# Mutating an antibody against a YwbE family protein

The target is a YwbE family protein. Its binding site consists mostly of strands and loops, including the N-terminal stretch.

Target sequence: MLLSDIPSRDKIKLGLSVNIVQKHDQRTGTLTEGKVKRILTSSNSHPHGIKVELLSGKIGRVQNII

Starting antibody Fv: VH: EVQLVESGGGLVKPGGSLRLSCAASGFTFSTYSMHWVRQTPEKRLEWVATINQDADVIYFPDSVKGRFTISRDNAKNSLYLQMNSLRAEDTAVYYCARLVSKVIRRRVSYFDVWGQGTTVTVSS VL: DIVMTQTPLSLSVTPGQPASISCKSSQRLVNKYVADALNWYLQKPGQSPQLLIYYVSKRASGVPDRFSGSGSGTDFTLKISRVEAEDVGVYYCMQTLQRPYTFGGGTKVEIK

Structure prediction before any mutation:
Amino acid sequence: MLLSDIPSRDKIKLGLSVNIVQKHDQRTGTLTEGKVKRILTSSNSHPHGIKVELLSGKIGRVQNII
Amino acid sequence: EVQLVESGGGLVKPGGSLRLSCAASGFTFSTYSMHWVRQTPEKRLEWVATINQDADVIYFPDSVKGRFTISRDNAKNSLYLQMNSLRAEDTAVYYCARLVSKVIRRRVSYFDVWGQGTTVTVSS
Amino acid sequence: DIVMTQTPLSLSVTPGQPASISCKSSQRLVNKYVADALNWYLQKPGQSPQLLIYYVSKRASGVPDRFSGSGSGTDFTLKISRVEAEDVGVYYCMQTLQRPYTFGGGTKVEIK
């Protein structure tokens, strides 16, 4: 079984296109695509993903870089 | 009850333009990335455009890049495809499609709802 | 671009008999974020494509269990255990590993 490789903070740059899981999507795993405005998690890793704010204002945890 | 309905297809000469529309109903349109997929007369399927939920991430394949633009109006539950500099090879049935993208241990993505399609014919 | 190759191009099947369709990709459908990014669609005569199988083997809502998908890497298979008249149409595989998203050329299934 292949394991998901959730991106660490150092792999995420402002303006990068990412998929996030928003708080209300955590049960379904639904992904929202957007560009990173700012990074909200200070540590380099988090088991559920690095929290970011997108340019749209939406907030969630990064699951992959596009 | 979930529906996507395309319109705006027709006959156009090479070099011409058409604007396609897709009306969505029965779901929360703003929470889905939306896509255009076309089917050629030979029945081959080709993805031709992507627009994310907030319309700030847009993709095209090389075959249409620079000639097509995609937009959406989330308040009107509408998706649009502006096609310029049309060529004979753009002749196809154009479908709008809703993409589901989610993580269940791994990322999965698929088009779960397609419209009925609108026919574009580019001919001299 | 990832090329998706389907075989056979067409099948003529006696009702109640099994059918098998192969889809091969020009590269592995896996990267560090996604594994086995392969979906199957059916286009019935006069209709738009409809989702049958996603993530190689997951049946879409309402799809009968006579449809099954399998495979990994570059080699994928759709099986219909007992073909029925309503299964007639063109079957397409599709990869969503990376843009441009690409489809196989299609396999026409008909009843003889």
């Amino acid at each position: 079984m292949l394991l998901s490789d959730i991106p660490s903070r150092d792999k995420i740059k402002l303006g990068l296109s990412v998929n996030i899981v928003q708080k209300h999507d955590q049960r379904t795993g639904t992904l929202t695509e957007g560009k990173v405005k700012r990074i909200l998690t200070s540590s380099n890793s988090h088991p559920h993903g690095i929290k970011v704010e997108l340019l749209s204002g939406k907030i969630g945890r990064v699951q992959n870089i596009i | 009850e979930v529906q996507l309905v395309e319109s705006g297809g027709g006959l156009v000469k090479p070099g011409g333009s058409l604007r396609l529309s897709c009306a969505a109903s029965g779901f929360t349109f703003s929470t889905y990335s939306m896509h255009w997929v076309r089917q050629t007369p030979e029945k081959r399927l080709e993805w031709v455009a992507t627009i994310n939920q907030d319309a700030d991430v847009i993709y095209f394949p090389d075959s249409v890049k620079g000639r097509f633009t995609i937009s959406r109006d989330n308040a009107k539950n509408s998706l649009y495809l502006q096609m310029n500099s049309l060529r004979a090879e753009d002749t196809a049935v154009y479908y709008c499609a809703r993409l589901v993208s989610k993580v269940i241990r791994r990322r999965v993505s698929y088009f779960d709802v397609w419209g009925q399609g609108t026919t574009v014919t580019v001919s001299s | 671009d990832i090329v998706m190759t389907q075989t056979p191009l067409s099948l003529s099947v006696t009702p109640g008999q099994p059918a098998s369709i192969s889809c091969k990709s020009s590269q592995r459908l896996v990267n560090k974020y996604v594994a086995d990014a392969l979906n199957w669609y059916l286009q019935k005569p006069g209709q738009s494509p409809q989702l049958l199988i996603y993530y190689v083997s997951k049946r879409a809502s309402g799809v009968p269990d006579r449809f099954s998908g399998s495979g990994s890497g570059t080699d994928f298979t759709l099986k219909i255990s007992r073909v029925e008249a309503e299964d007639v149409g063109v079957y397409y595989c599709m990869q969503t590993l990376q843009r441009p998203y690409t489809f196989g050329g299609g396999t026409k299934v008909e009843i003889k």

Numbering runs sequentially along each chain. All structures and binding effects here are model predictions, so experiments might show something different. Each round mutates the template, meaning the best design so far, and is compared with it.

## Round 1: heavy-chain R106G

In CDR-H3, R106 rests against target L2. The R106G variant is predicted to bind more strongly and becomes the template. Glycine makes no lasting target contact, so the contacts do not explain the gain; added loop flexibility may help.

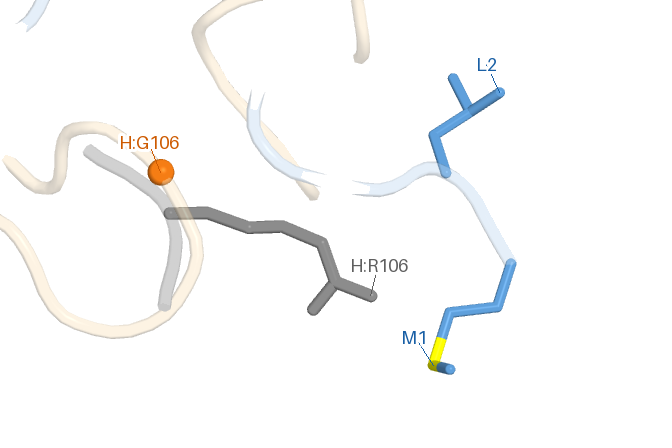
Heavy-chain R106G near target M1 and L2, with the old side chain gray, the new orange and target residues blue. In every panel, a dashed line is a polar contact in that particular model; a bond that most other predictions lack is treated as absent in the text.

## Round 2: heavy-chain S101T

S101, also in CDR-H3, shares a backbone-to-backbone hydrogen bond with target L31. Applied to the template, S101T yields a much looser predicted binder and is dropped. Threonine keeps the bond and packs against L31, but heavy-chain N52 loses its packing with target E33. The added methyl branch may crowd this close backbone pairing.

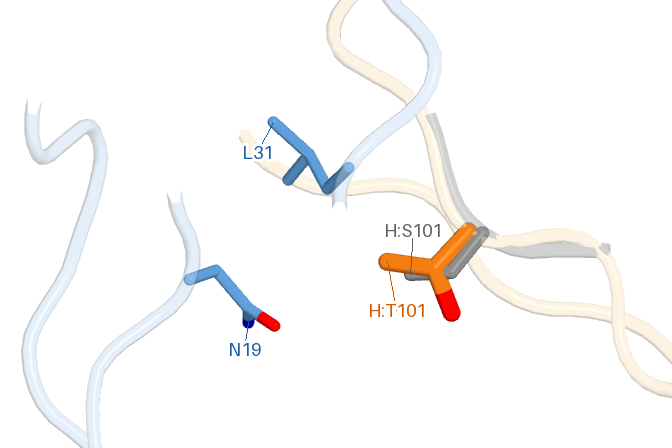
Heavy-chain S101T with target N19 and L31.

## Round 3: heavy-chain V57R

V57 in CDR-H2 lies across target E33, G34 and K35. The computed consequence of V57R for complex formation is a large loss, so valine stays. The variant cannot be placed reliably on the target, leaving its contacts unknown. A long, positive side chain may be unwelcome beside target K35.

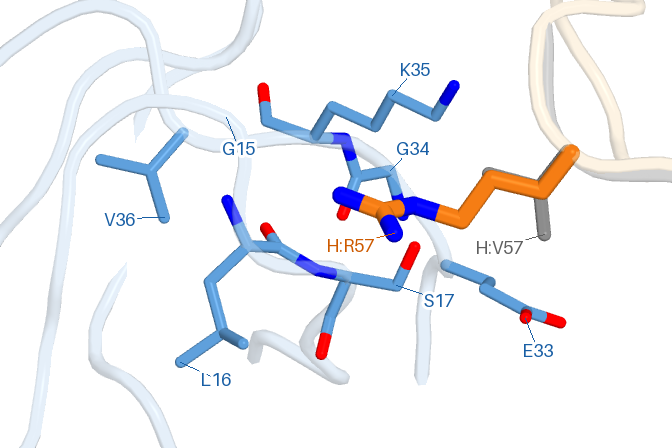
Heavy-chain V57R laid onto the template's pose, near target S17, E33, G34 and K35.

## Round 4: heavy-chain S101K

The template's S101 meets target L31 through its backbone. The S101K variant is expected to bind less strongly and is set aside. Lysine keeps that bond, packs against L31, hydrogen-bonds to target N19 and forms a salt bridge with target E33. However, heavy-chain N52 again loses its E33 packing. The new contacts may not repay the cost of immobilizing and desolvating lysine.

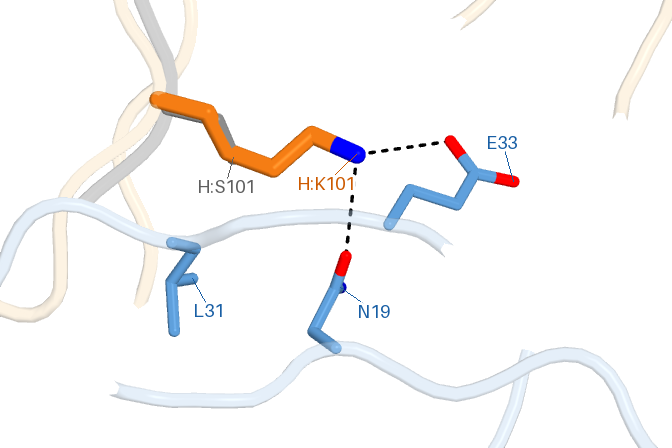
Heavy-chain S101K with target N19, L31 and E33.

## Round 5: heavy-chain N52S/S101A/R105S

N52 in CDR-H2 packs against target E33 and hydrogen-bonds to its backbone. In CDR-H3, S101 pairs with target L31 and R105 touches target M1. Together, the mutations yield a tighter predicted binder, which becomes the template.

S52 keeps only the packing, A101 adds L31 packing to the backbone bond, and S105 has no stable contact. Heavy-chain Q53 gains a hydrogen bond to the target E33 backbone, while heavy-chain D56 gains one to the target K35 backbone and packs against G34. Smaller residues may let the loops settle closer, though no single mutation can be credited.

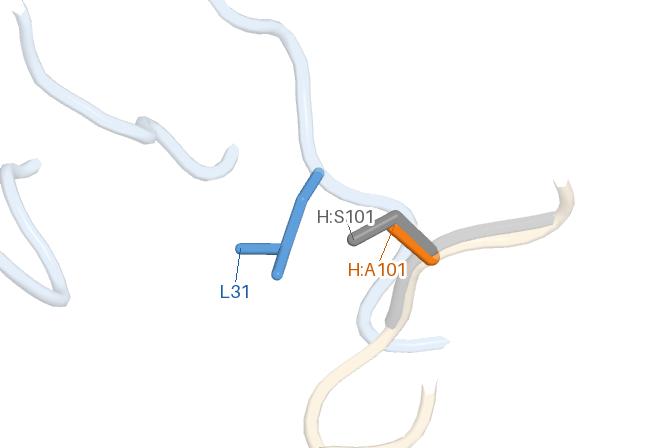
Heavy-chain S101A beside target L31.

## Round 6: light-chain Y33S

Y33 in CDR-L1 lies against target P7, N64 and I65. For complex formation, Y33S brings a predicted gain, and it joins the template. Serine only grazes target L2, L3, D5 and N64. Reduced contact does not itself explain the gain, but accommodating the ring may cost more than its packing returns.

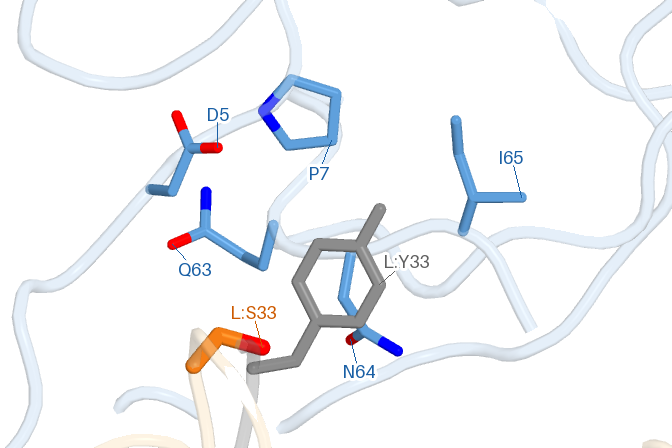
Light-chain Y33S with target D5, P7, N64 and I65.

## Round 7: heavy-chain S52G/V57F and light-chain A35M

Heavy-chain S52 touches target E33, and V57 covers target S17 and E33 through K35. Light-chain A35, in CDR-L1, meets target L2. This variant is predicted to bind far less strongly and is discarded.

G52 scarcely reaches E33, and M35 loses L2. F57 trades G34 and K35 for target I66, which heavy-chain Y59 stops packing against. The ring may displace its neighbor, but the three effects cannot be separated.

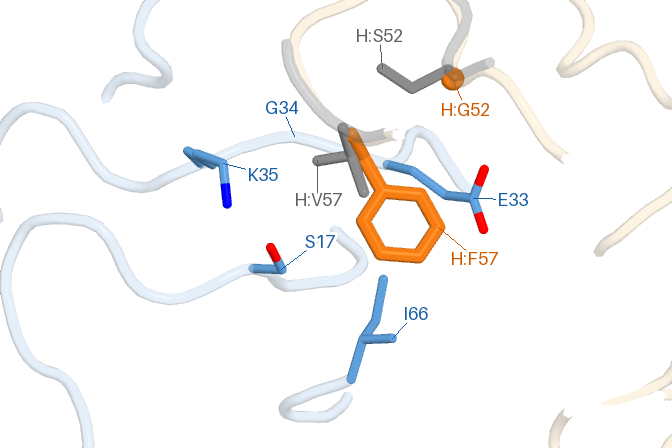
Heavy-chain S52G/V57F with target S17, E33, G34, K35 and I66.

## Round 8: heavy-chain A101V

A101 both hydrogen-bonds to and packs against target L31. A101V yields a much looser modelled binder, so alanine stays. Valine retains both contacts, but heavy-chain V103 loses its packing with target Q63. Valine and threonine both branch at the beta carbon, suggesting that bulk beside the backbone is harder to fit here than lysine's flexible length.

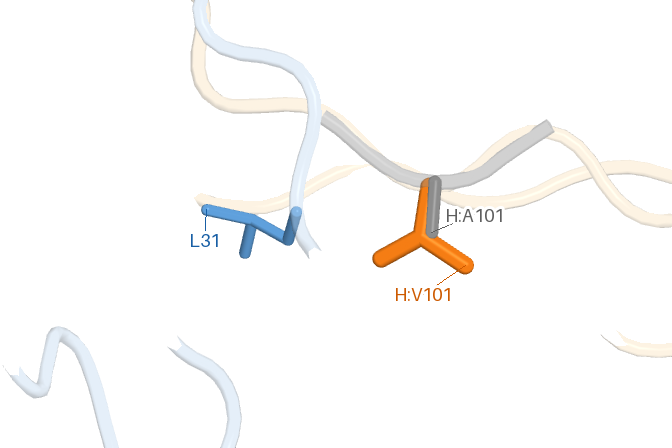
Heavy-chain A101V beside target L31.

## Round 9: heavy-chain R107L and light-chain S33F/R99L

Heavy-chain R107, in CDR-H3, leans on target L31 and N64. Light-chain S33 skims the surface, while R99 in CDR-L3 forms a salt bridge with target E33. The predicted consequence for complex formation is a large loss, and none is kept.

L107 retains only L31, F33 packs against target D5, P7 and N64, and L99 disengages. Heavy-chain D56 also loses its packing with target G34. The missing salt bridge is a plausible cause, although it is not tested alone.

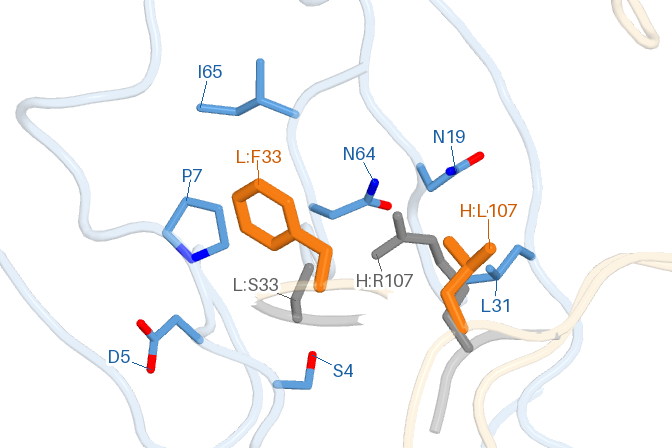
Light-chain S33F and heavy-chain R107L with target D5, P7, L31 and N64.

## Round 10: heavy-chain S30D

S30 in CDR-H1 just brushes target K58. The S30D variant is expected to bind about as strongly, and the template stands. Aspartate also only brushes K58, while light-chain S33 gains packing with target D5. The new charge is probably too distant for a useful salt bridge.

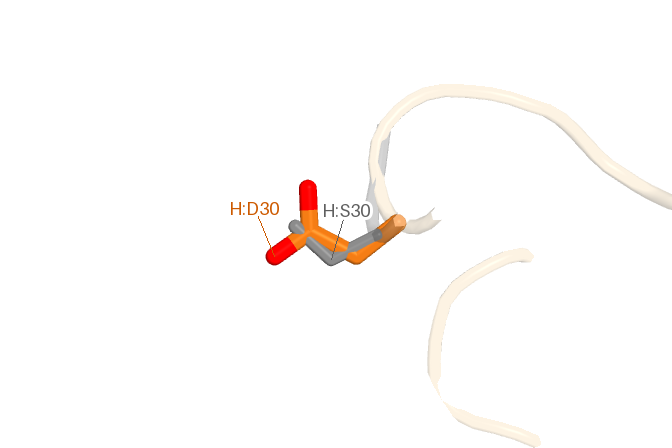
Heavy-chain S30D, with no target residue close enough to draw.

## Round 11: heavy-chain D56E

D56 in CDR-H2 touches target G34 and hydrogen-bonds to the K35 backbone. D56E yields a binder predicted to be roughly equivalent to the template and is not adopted. Glutamate keeps both contacts, reaches target L55 and S56, and hydrogen-bonds to the S56 backbone. Ordering a longer side chain may offset these additions.

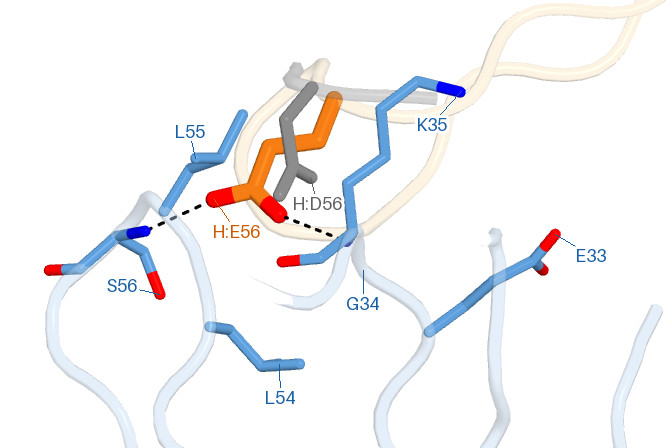
Heavy-chain D56E with target G34, K35, L55 and S56.

## Round 12: light-chain V30Y/S33Y/V56I

In CDR-L1, V30 packs against target L2 and S33 makes only glancing contacts; V56 in CDR-L2 has no consistent partner. The computed effect on complex formation is a loss, leaving the template unchanged. Y30 still meets L2, I56 remains unengaged, and Y33 regains target P7, N64 and I65. Reversing round 6 likely contributes, although the other mutations may matter too.

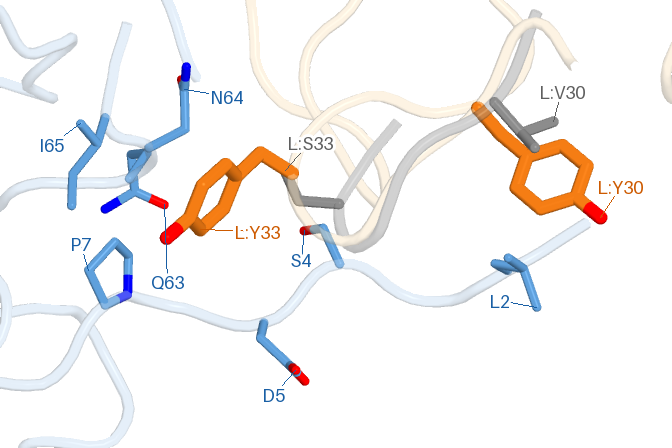
Light-chain V30Y/S33Y with target L2, P7, N64 and I65.

## Round 13: heavy-chain Q53V

Q53 in CDR-H2 hydrogen-bonds to the backbone of target L31 and E33 and rests on T32. The Q53V variant is predicted to bind far less strongly, so glutamine stays. Valine's side chain cannot form those bonds and hardly reaches target T32 and K58. Heavy-chain S52, D54 and D56 lose packing with target E33, K58 and G34, respectively, suggesting that glutamine anchors the whole loop.

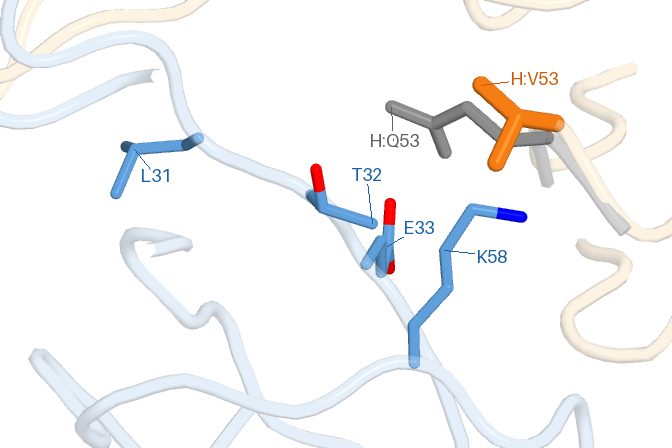
Heavy-chain Q53V with target L31, T32, E33 and K58.

## Round 14: heavy-chain S30P

S30 has only faint contact with target K58. Applied to the template, S30P yields a roughly equivalent predicted binder and is not retained. Proline's contact is just as faint. As with aspartate, the position seems too peripheral to matter much.

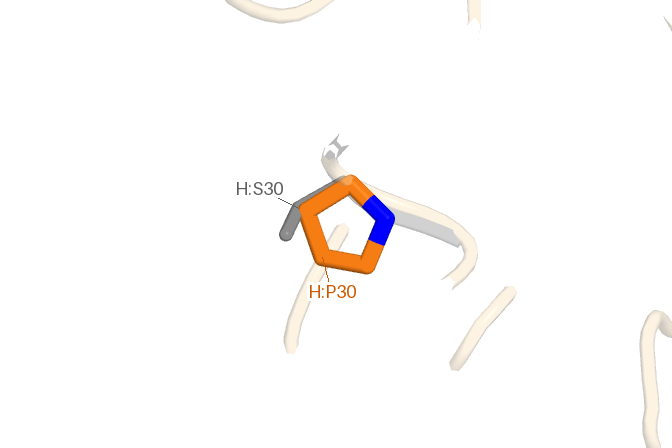
Heavy-chain S30P, with no target residue near enough to show.

## Round 15: light-chain N31F

N31 in CDR-L1 lightly touches target L2. N31F makes essentially no predicted difference to complex formation, and asparagine stays. Phenylalanine merely grazes target D5, apparently finding no surface against which to bury its ring.

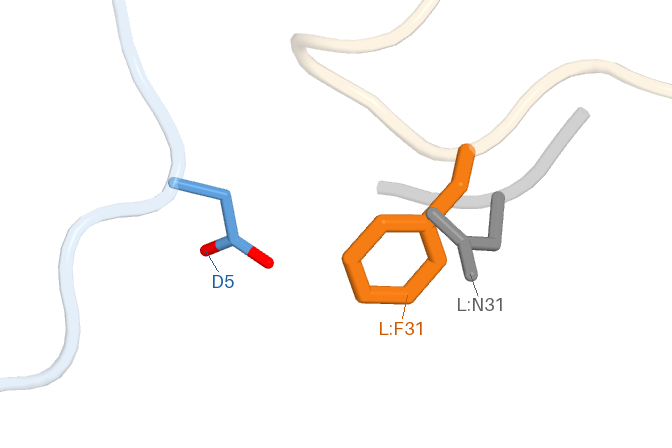
Light-chain N31F near target D5.

## The final design

The best design carries heavy-chain N52S/S101A/R105S/R106G and light-chain Y33S. It is predicted to bind far more strongly than the starting antibody, with a confidently modelled interface.

Final sequence: VH: EVQLVESGGGLVKPGGSLRLSCAASGFTFSTYSMHWVRQTPEKRLEWVATISQDADVIYFPDSVKGRFTISRDNAKNSLYLQMNSLRAEDTAVYYCARLVAKVISGRVSYFDVWGQGTTVTVSS VL: DIVMTQTPLSLSVTPGQPASISCKSSQRLVNKSVADALNWYLQKPGQSPQLLIYYVSKRASGVPDRFSGSGSGTDFTLKISRVEAEDVGVYYCMQTLQRPYTFGGGTKVEIK

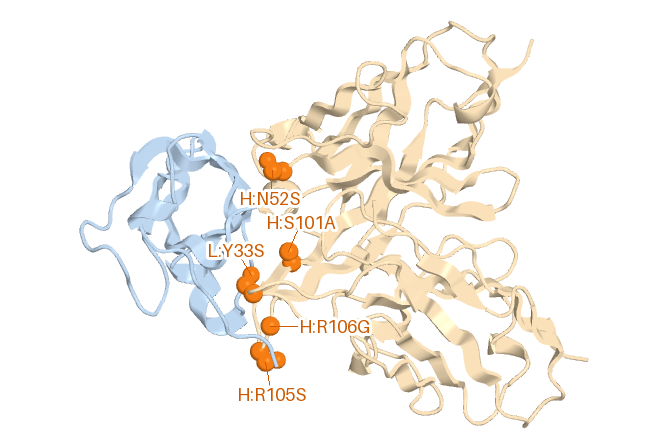
The final complex, with the target pale blue, the antibody pale orange and mutated side chains as orange spheres.

## What this target wants

The predictions favor a close fit along target G29 through K35. Heavy-chain Q53 supplies side-chain hydrogen bonds to the target backbone, while heavy-chain A101 and V103 pair their backbones with target L31 and G29. Heavy-chain V57 provides compact hydrophobic packing. Salt bridges join heavy-chain D54 to target K58 and light-chain R99 to target E33, though neither is tested alone. Either acidic residue serves at heavy-chain 56.

Small residues are favored at heavy-chain 101 and 106 and light-chain 33; the serines at heavy-chain 52 and 105 have support only in combination. The predictions argue against beta-branched residues or lysine at heavy-chain 101, against losing the hydrogen bonds of heavy-chain Q53, and against arginine, and possibly other bulky residues, at heavy-chain 57. They also disfavor tyrosine at light-chain 33, even though it touches more of the target than serine does.